The binder covers a patch on an archaeal PUA domain-containing protein, formed by short helices, the loops around them and a little strand. The patch offers nonpolar side chains, exposed backbone and a few polar groups.

Target: MAQFNLRRRHPVNKREARTLNAALAEAHGLEFSYRPGEVELAQSPTGQALLRDGRVIAFERGDRWHLAVRGLLELAPPGGWVQVDMGAVPFLRNGANVMAAGINDVAEAVTKGDLVWVREENHQRPLAVGEASMDGAEMVAAARGMAVKTLHHIGDTVWDFGGDD

Starting minibinder: MSAEQLKALKAAKTKEEFLAVIEEFEVDPEDVHPAEGSFADKAKKQGVDFNEGYIVLVLDEDGEYLYAPSFFNKDGESVPFPF

Co-folded model of the target and the binder:
Amino acid sequence: MAQFNLRRRHPVNKREARTLNAALAEAHGLEFSYRPGEVELAQSPTGQALLRDGRVIAFERGDRWHLAVRGLLELAPPGGWVQVDMGAVPFLRNGANVMAAGINDVAEAVTKGDLVWVREENHQRPLAVGEASMDGAEMVAAARGMAVKTLHHIGDTVWDFGGDD
Amino acid sequence: MSAEQLKALKAAKTKEEFLAVIEEFEVDPEDVHPAEGSFADKAKKQGVDFNEGYIVLVLDEDGEYLYAPSFFNKDGESVPFPF
């Protein structure tokens, strides 16, 4: 059974719930109300992970929290997204970084350095989470260059964690 | 795939040379896709005069996956499009 390397996996307590809900609210501009006992926290080599029902729904990288692709399927934030042409989808499923050439729309106020989620153009389904390498206006205008460095994508080990049951 | 593969793709001056690179490096056909939609639209907005284009999944020197467009005119000659 494949396993994303998690340590110290434990049910979230009341203090931890307040802290993670606040961090996710800051990241996404939404209210989050995960309750003690509903979710678990764990440590990965790259940061913390939040789990619900054995699946990773959010993660922490560099002291910043963000919903994972599975979490984005449950709750799509209104901002912080980058939208790609369907032609990019096969490449993103392989973990490719998002190149500006394939971007057709970006949420307002996206700036270089932001954590962003990547969605496809037809149904706005989440495909990946990454770090912006350009401002949003540049992403839409540019015909070349890397726009988002992919940190996590649909089909990776984070996505697959717990999936063999 | 490698930096050598990416360099060879960028050096191809014709569609025939491009296809020869694909064959030489045994690039998976599923890693080659027509350059349509936003890829074509953005190239046209920059004044690129092309008949067809392709996107190829490649690895850079740092081991990061990226996708590189290649465009060709009606005569099968590569049209410059900086990556």
């Amino acid at each position: 059974m494949a396993q994303f390397n998690l340590r110290r996996r434990h049910p979230v307590n009341k203090r931890e719930a307040r802290t993670l809900n606040a961090a996710l609210a800051e990241a996404h501009g939404l209210e989050f109300s995960y309750r003690p006992g509903e979710v678990e926290l764990a440590q990965s080599p790259t940061g913390q992970a939040l789990l619900r029902d054995g699946r990773v729904i959010a993660f922490e990288r560099g002291d910043r929290w963000h919903l994972a692709v599975r979490g984005l399927l449950e709750l799509a934030p209104p901002g912080g997204w980058v939208q790609v042409d369907m032609g990019a989808v096969p490449f993103l499923r392989n973990g490719a970084n998002v190149m500006a050439a394939g971007i057709n729309d970006v949420a307002e106020a996206v700036t270089k350095g932001d954590l962003v989620w990547v969605r496809e153009e037809n149904h706005q389904r989440p495909l990946a989470v990454g770090e912006a390498s350009m401002d949003g206006a540049e992403m839409v205008a540019a015909a070349r260059g890397m726009a988002v460095k992919t940190l996590h994508h649909i089909g990776d080990t984070v996505w697959d964690f717990g999936g063999d049951d | 795939m490698s930096a050598e593969q990416l360099k060879a793709l960028k050096a191809a001056k014709t569609k025939e040379e491009f296809l020869a690179v694909i064959e030489e490096f045994e690039v998976d056909p599923e890693d080659v896709h027509p350059a349509e939609g936003s890829f074509a639209d953005k190239a046209k907005k920059q004044g690129v005069d092309f008949n067809e284009g392709y996107i190829v999944l490649v690895l850079d020197e740092d081991g990061e996956y990226l996708y590189a467009p290649s465009f060709f005119n009606k005569d099968g000659e590569s049209v410059p499009f900086p990556f």

Nobody has measured binding here; every structure and outcome comes from a computational prediction. Each mutant is compared with the parent, the best design so far. Residues numbered up to 83 are the binder's, and all higher numbers are the target's.

## E64N

How would E64N change the binder's predicted engagement with the target?

Result: It leaves engagement about unchanged. E64, on the third strand, hydrogen-bonds to target N97, whereas the shorter, neutral asparagine only grazes it. That bond appears dispensable, and the parent stays.

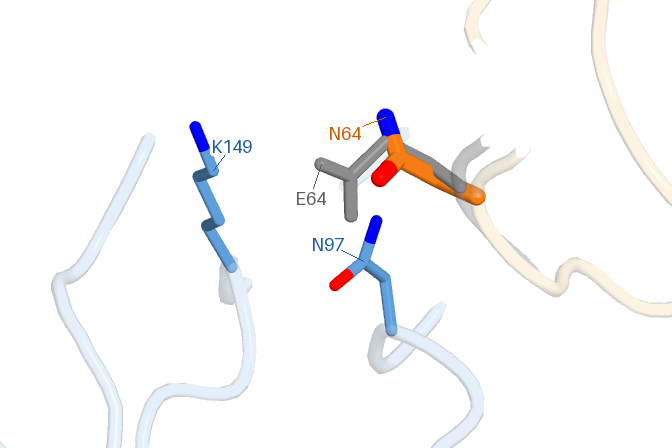
E64N beside target N97 and K149, with the old side chain gray, the new one orange and target residues blue. The close-ups each come from a single predicted structure, whose polar contacts are dashed; only those that persist from model to model count as bonds in the text.

## H33R

Is the H33R mutant predicted to be a stronger binder?

Result: Yes, stronger. H33, on the first strand, rests against target F91. Arginine keeps that contact and reaches P90 too, its long side chain plausibly covering more nonpolar surface. Elsewhere, F39 gains contact with D85, and the F83 backbone bonds to R144. H33R is carried forward.

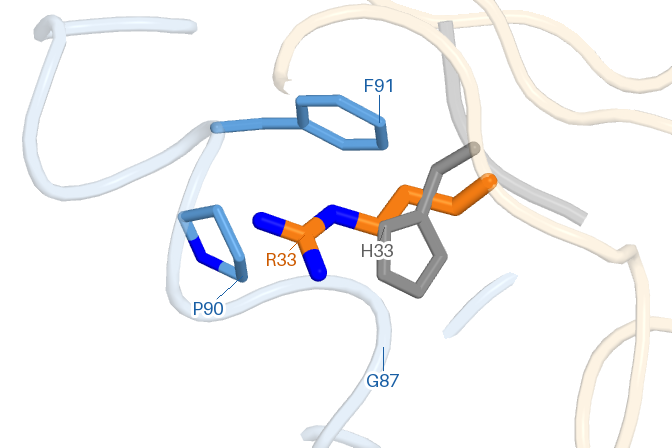
H33R with target G87, P90 and F91.

## Y67H

Which better describes Y67H in the prediction: a stronger binder than the parent, or a weaker one?

Result: A much weaker one. Y67, on the third strand, nestles among target F91, L92, A96 and M99 and hydrogen-bonds to the M99 backbone. With histidine, no reliable complex emerges. The smaller, more polar ring probably cannot both fill this site and reach that backbone.

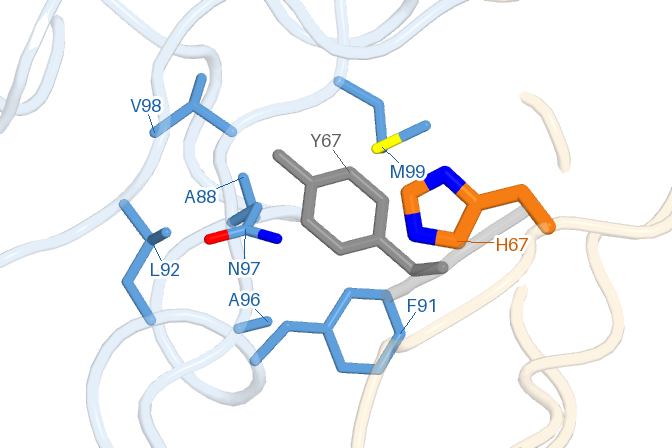
Y67H among target F91, L92, A96 and M99.

## L57H

What does L57H do to modelled engagement?

Result: It changes little. L57, on the second strand, touches target F91 and N94; histidine retains only F91. I55 gains contact with G87, while an S38 bond to D85 and the F81 and F83 contacts with R144 disappear. The position seems to tolerate a polar ring, but the parent stays.

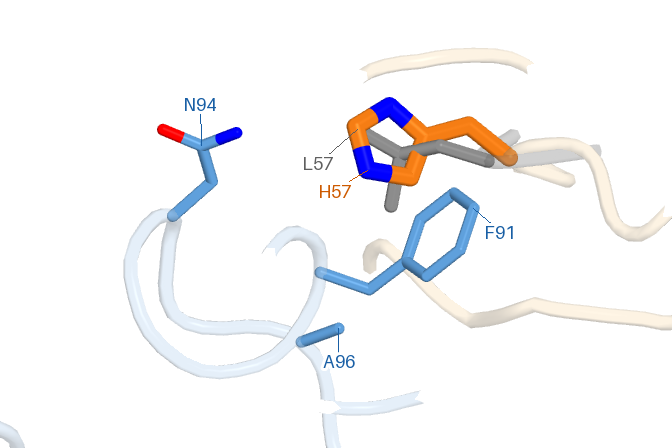
L57H near target F91, N94 and A96.

## E36Y/S38I

Should we expect E36Y/S38I to bind more strongly?

Result: No, it is predicted to be far weaker, with no dependable binding position. Loop residue E36 only brushes target D85, but S38, on the third helix, hydrogen-bonds to D85 and N104. Isoleucine replaces that hydroxyl with branched bulk, a likely problem, though E36Y may contribute.

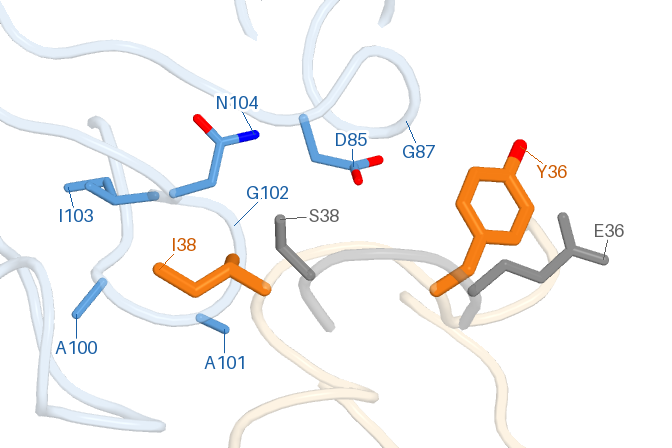
E36Y/S38I laid onto the parent's pose, near target D85, G102 and N104.

## S38A/I55K/Y67F

Is S38A/I55K/Y67F computed to be stronger or weaker than the parent?

Result: Much weaker, and the model cannot place it reliably. S38A removes the hydroxyl facing target D85 and N104, and Y67F removes the one bonding to the M99 backbone. I55K puts a charge where the second strand meets F91. Any of these could be responsible.

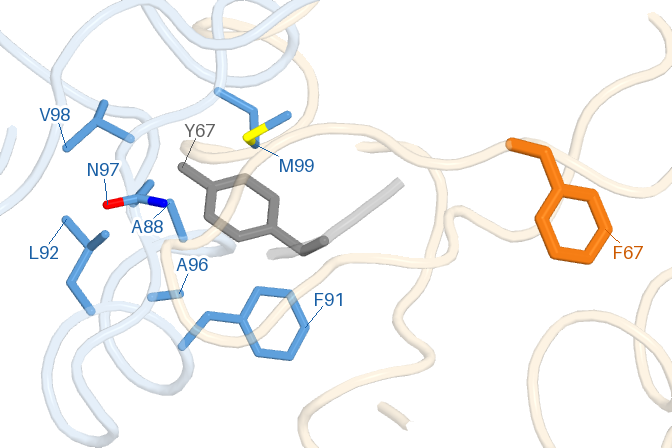
Y67F, with the mutant laid onto the parent's pose, among target F91, L92 and M99.

## I55V/Y65Q/P82N

How would I55V/Y65Q/P82N affect predicted engagement?

Result: It strengthens engagement. Valine still meets target F91. On the third strand, glutamine preserves tyrosine's contact with A96 and backbone pairing with N97, and adds a hydrogen bond to the N94 backbone. Neither proline nor asparagine at 82 makes steady contact, and F83 loses its bond to R144. The new bond may help, but the mutations cannot be separated. All three are carried forward.

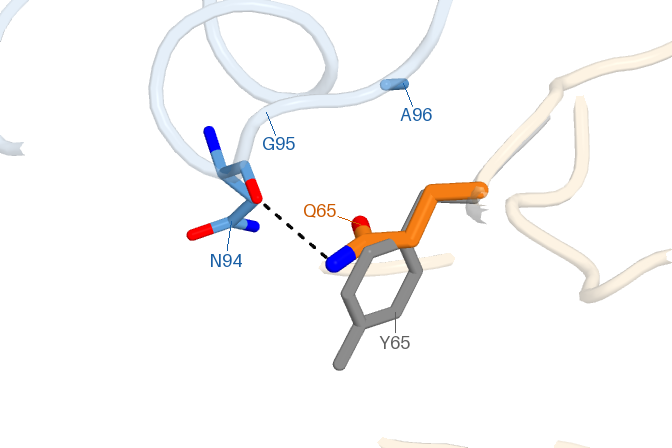
Y65Q beside target N94, G95 and A96.

## D31N/V56S

Does D31N/V56S make a stronger binder in the model?

Result: No, a far weaker one. Before and after, loop position 31 just skims target F91 and N94, and position 56 skims F91. K42 gains contact with A142, but S38 loses its N104 bond and its packing against D85, and Y67 loses L92. Serine favors strands less than valine does, so an unsettled second strand is one possible cause.

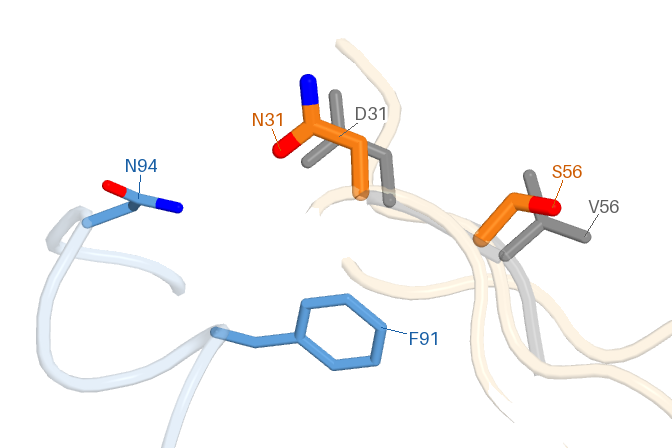
D31N/V56S near target F91 and N94.

## Q5F/D31N

Would Q5F/D31N be predicted to bind more strongly or more weakly than the parent?

Result: More weakly. Position 5, on the first helix, has no steady target contact with either side chain. N31 now hydrogen-bonds to target N94, and K42 touches A142, while Q65 shifts its bond from the N94 backbone to that of A96. The S38 bond to N104 and the P69 contact with A101 are lost. A new hydrogen bond need not mean a better interface.

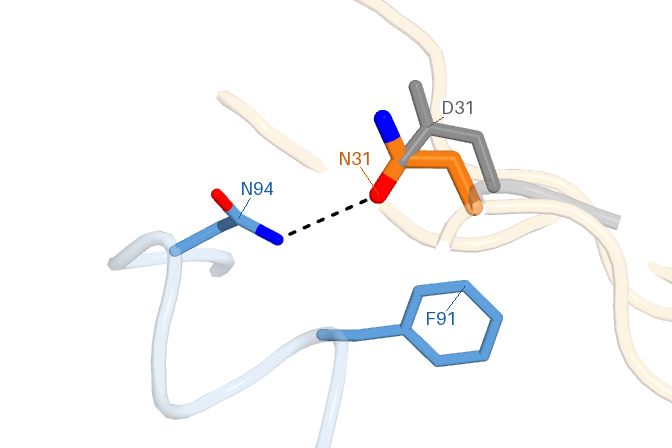
D31N beside target F91 and N94.

## K42I/Q65D

What happens to computed engagement with K42I/Q65D?

Result: It weakens sharply, leaving no credible bound arrangement. K42, on the third helix, hydrogen-bonds to the backbone of target A100, I103, M139, V140 and A142. Such a cluster of carbonyl oxygens suits lysine's positive tip, which isoleucine lacks. Aspartate at 65 also cannot donate glutamine's bond to N94, so the blame may be shared.

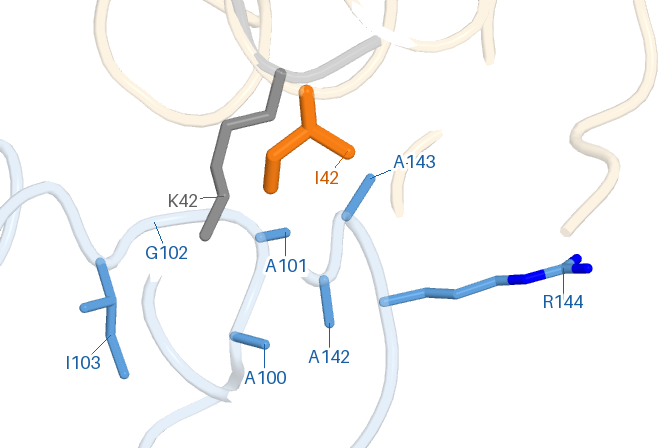
K42I, with the mutant laid onto the parent's pose, near target A100, I103 and A142.

## V56S/E64N/G76D

Is V56S/E64N/G76D expected to be a stronger binder?

Result: No, it is far weaker in the prediction, with no trustworthy placement. In the parent, V56 and E64 only graze target F91 and N97 respectively, and loop residue G76 makes no steady contact, so contacts explain little. E64N alone was neutral earlier. Suspicion falls on V56S, shared with another poor mutant, although G76D could also disturb the fold.

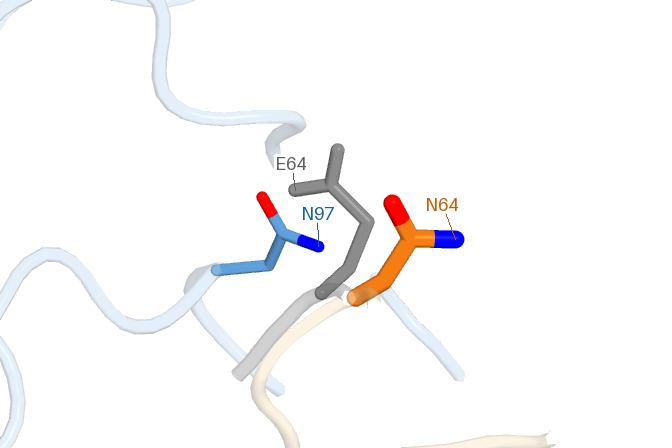
E64N beside target N97.

## Q5F/D31N/P80Y

Which fits Q5F/D31N/P80Y: a stronger predicted binder than the parent, or a weaker one?

Result: A stronger binder. F5 makes no steady contact, and N31 only skims target F91 and N94. On the fourth strand, Y80 lightly touches A143 and R144, where proline had no lasting contact. N82 now lies against R144 and hydrogen-bonds to it; K42 gains A142, and F81 loses A143.

Q5F/D31N was weaker on this same parent, so P80Y makes the difference, perhaps by letting the strand settle against R144. All three mutations are carried forward.

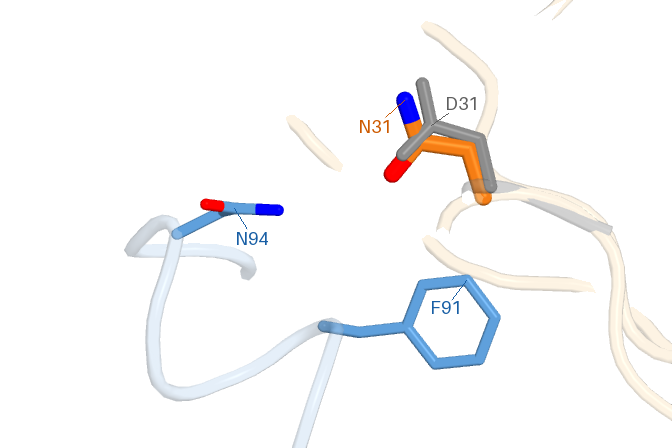
D31N near target F91 and N94.

## Q46E/V55D/Y80A

How would Q46E/V55D/Y80A alter modelled engagement?

Result: It weakens engagement greatly, and no convincing complex forms. Q46, on the third helix, rests on target A143, and V55 rests on F91. Both become acids facing nonpolar groups, which is probably costly, while Y80A removes the ring beside A143 and R144. Their separate effects are unknown.

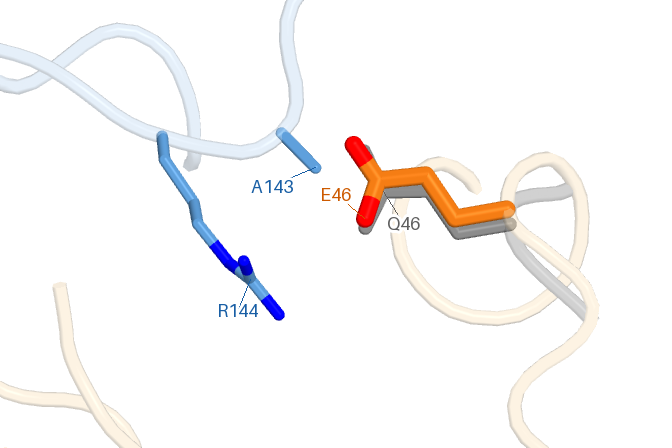
Q46E beside target A143 and R144.

## K42W/V55M

Does the model make K42W/V55M a stronger binder?

Result: No, a much weaker one, without a reliable docking position. Methionine keeps position 55 nonpolar, though its fit against target F91 is unknown. Tryptophan is bulky and uncharged, a poor match for the carbonyl cluster that K42 occupies. Together with K42I, this suggests a need for lysine, although neither mutation was tested alone.

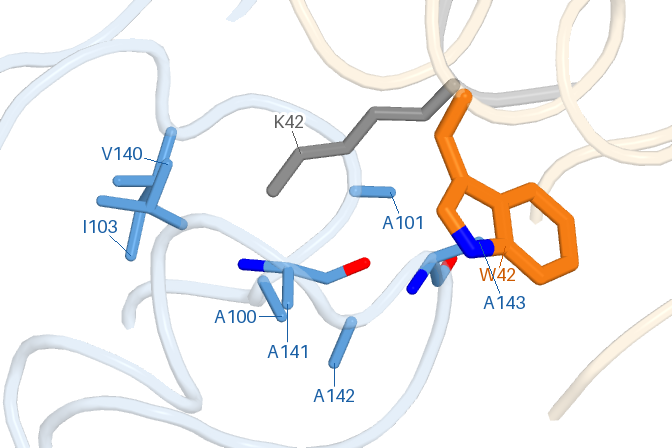
K42W, with the mutant laid onto the parent's pose, near target A100, I103, V140 and A142.

## A12V/E64N

Is A12V/E64N predicted to be stronger or weaker than the parent?

Result: Stronger. Loop position 12 makes no steady target contact either way. In this parent, E64 hydrogen-bonds to target N97 and forms a salt bridge with K149; asparagine merely brushes both, while neighboring Q65 gains a backbone hydrogen bond to N97. These contacts do not clearly explain the gain, and E64N's earlier neutral result came on a different parent. Both mutations are carried forward.

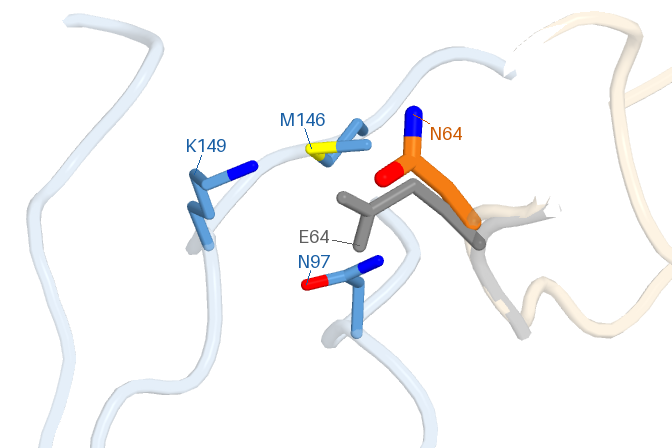
E64N near target N97, M146 and K149.

## P69V

What would P69V do to predicted engagement?

Result: It weakens engagement greatly. P69, on the third strand, sits against target A101, whereas valine makes no steady contact. S38 gains a bond to the A101 backbone but loses its N104 bond and its packing against D85, and Y67 loses L92. Proline's rigid ring may hold these parts of the interface in alignment. The parent stays.

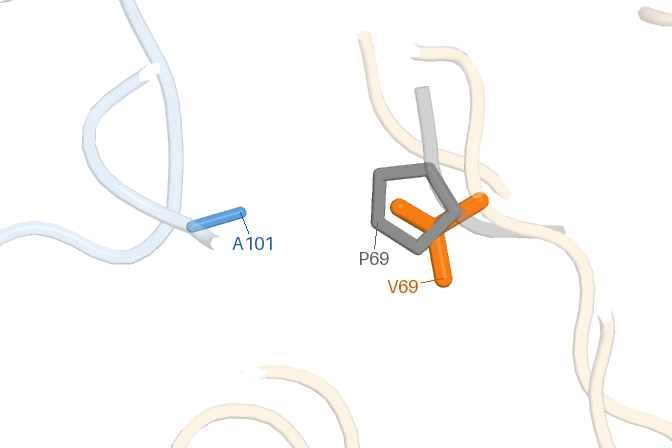
P69V beside target A101.

## What this target wants

The best design carries Q5F/A12V/D31N/H33R/I55V/E64N/Y65Q/P80Y/P82N. It is predicted to bind far better than the start, with a confidently modelled interface.

Final minibinder: MSAEFLKALKAVKTKEEFLAVIEEFEVDPENVRPAEGSFADKAKKQGVDFNEGYVVLVLDEDGNQLYAPSFFNKDGESVYFNF

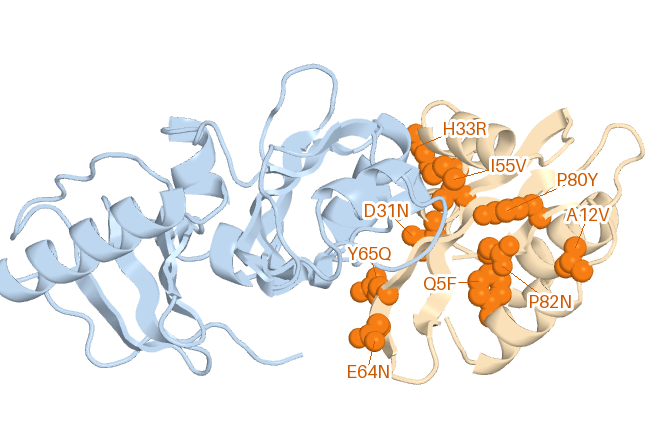
The final complex, with the target pale blue, the binder pale orange and side chains that differ from the start as orange spheres.

On the binder's third helix, the predictions favor lysine at 42 for the target's carbonyl cluster and a small hydroxyl at 38 for D85 and N104, though both conclusions rest on combined mutations. Beside them, the unmutated F39 covers G87, A88, A101 and G102.

On the third strand, they favor tyrosine at 67, filling the nonpolar site and bonding to the M99 backbone, and proline at 69 against A101. Q65 maintains backbone pairing with N97. Target F91 is best covered by arginine at 33 and a nonpolar residue at 55, with some freedom at 57. Tyrosine at 80 helps in the background tested, possibly by bringing N82 to R144.

The predictions argue against histidine at 67 and valine at 69 and, less directly, against charge at 55, serine at 56 and hydrophobic replacements at 38 or 42. They give no reason to preserve the salt bridge at 64.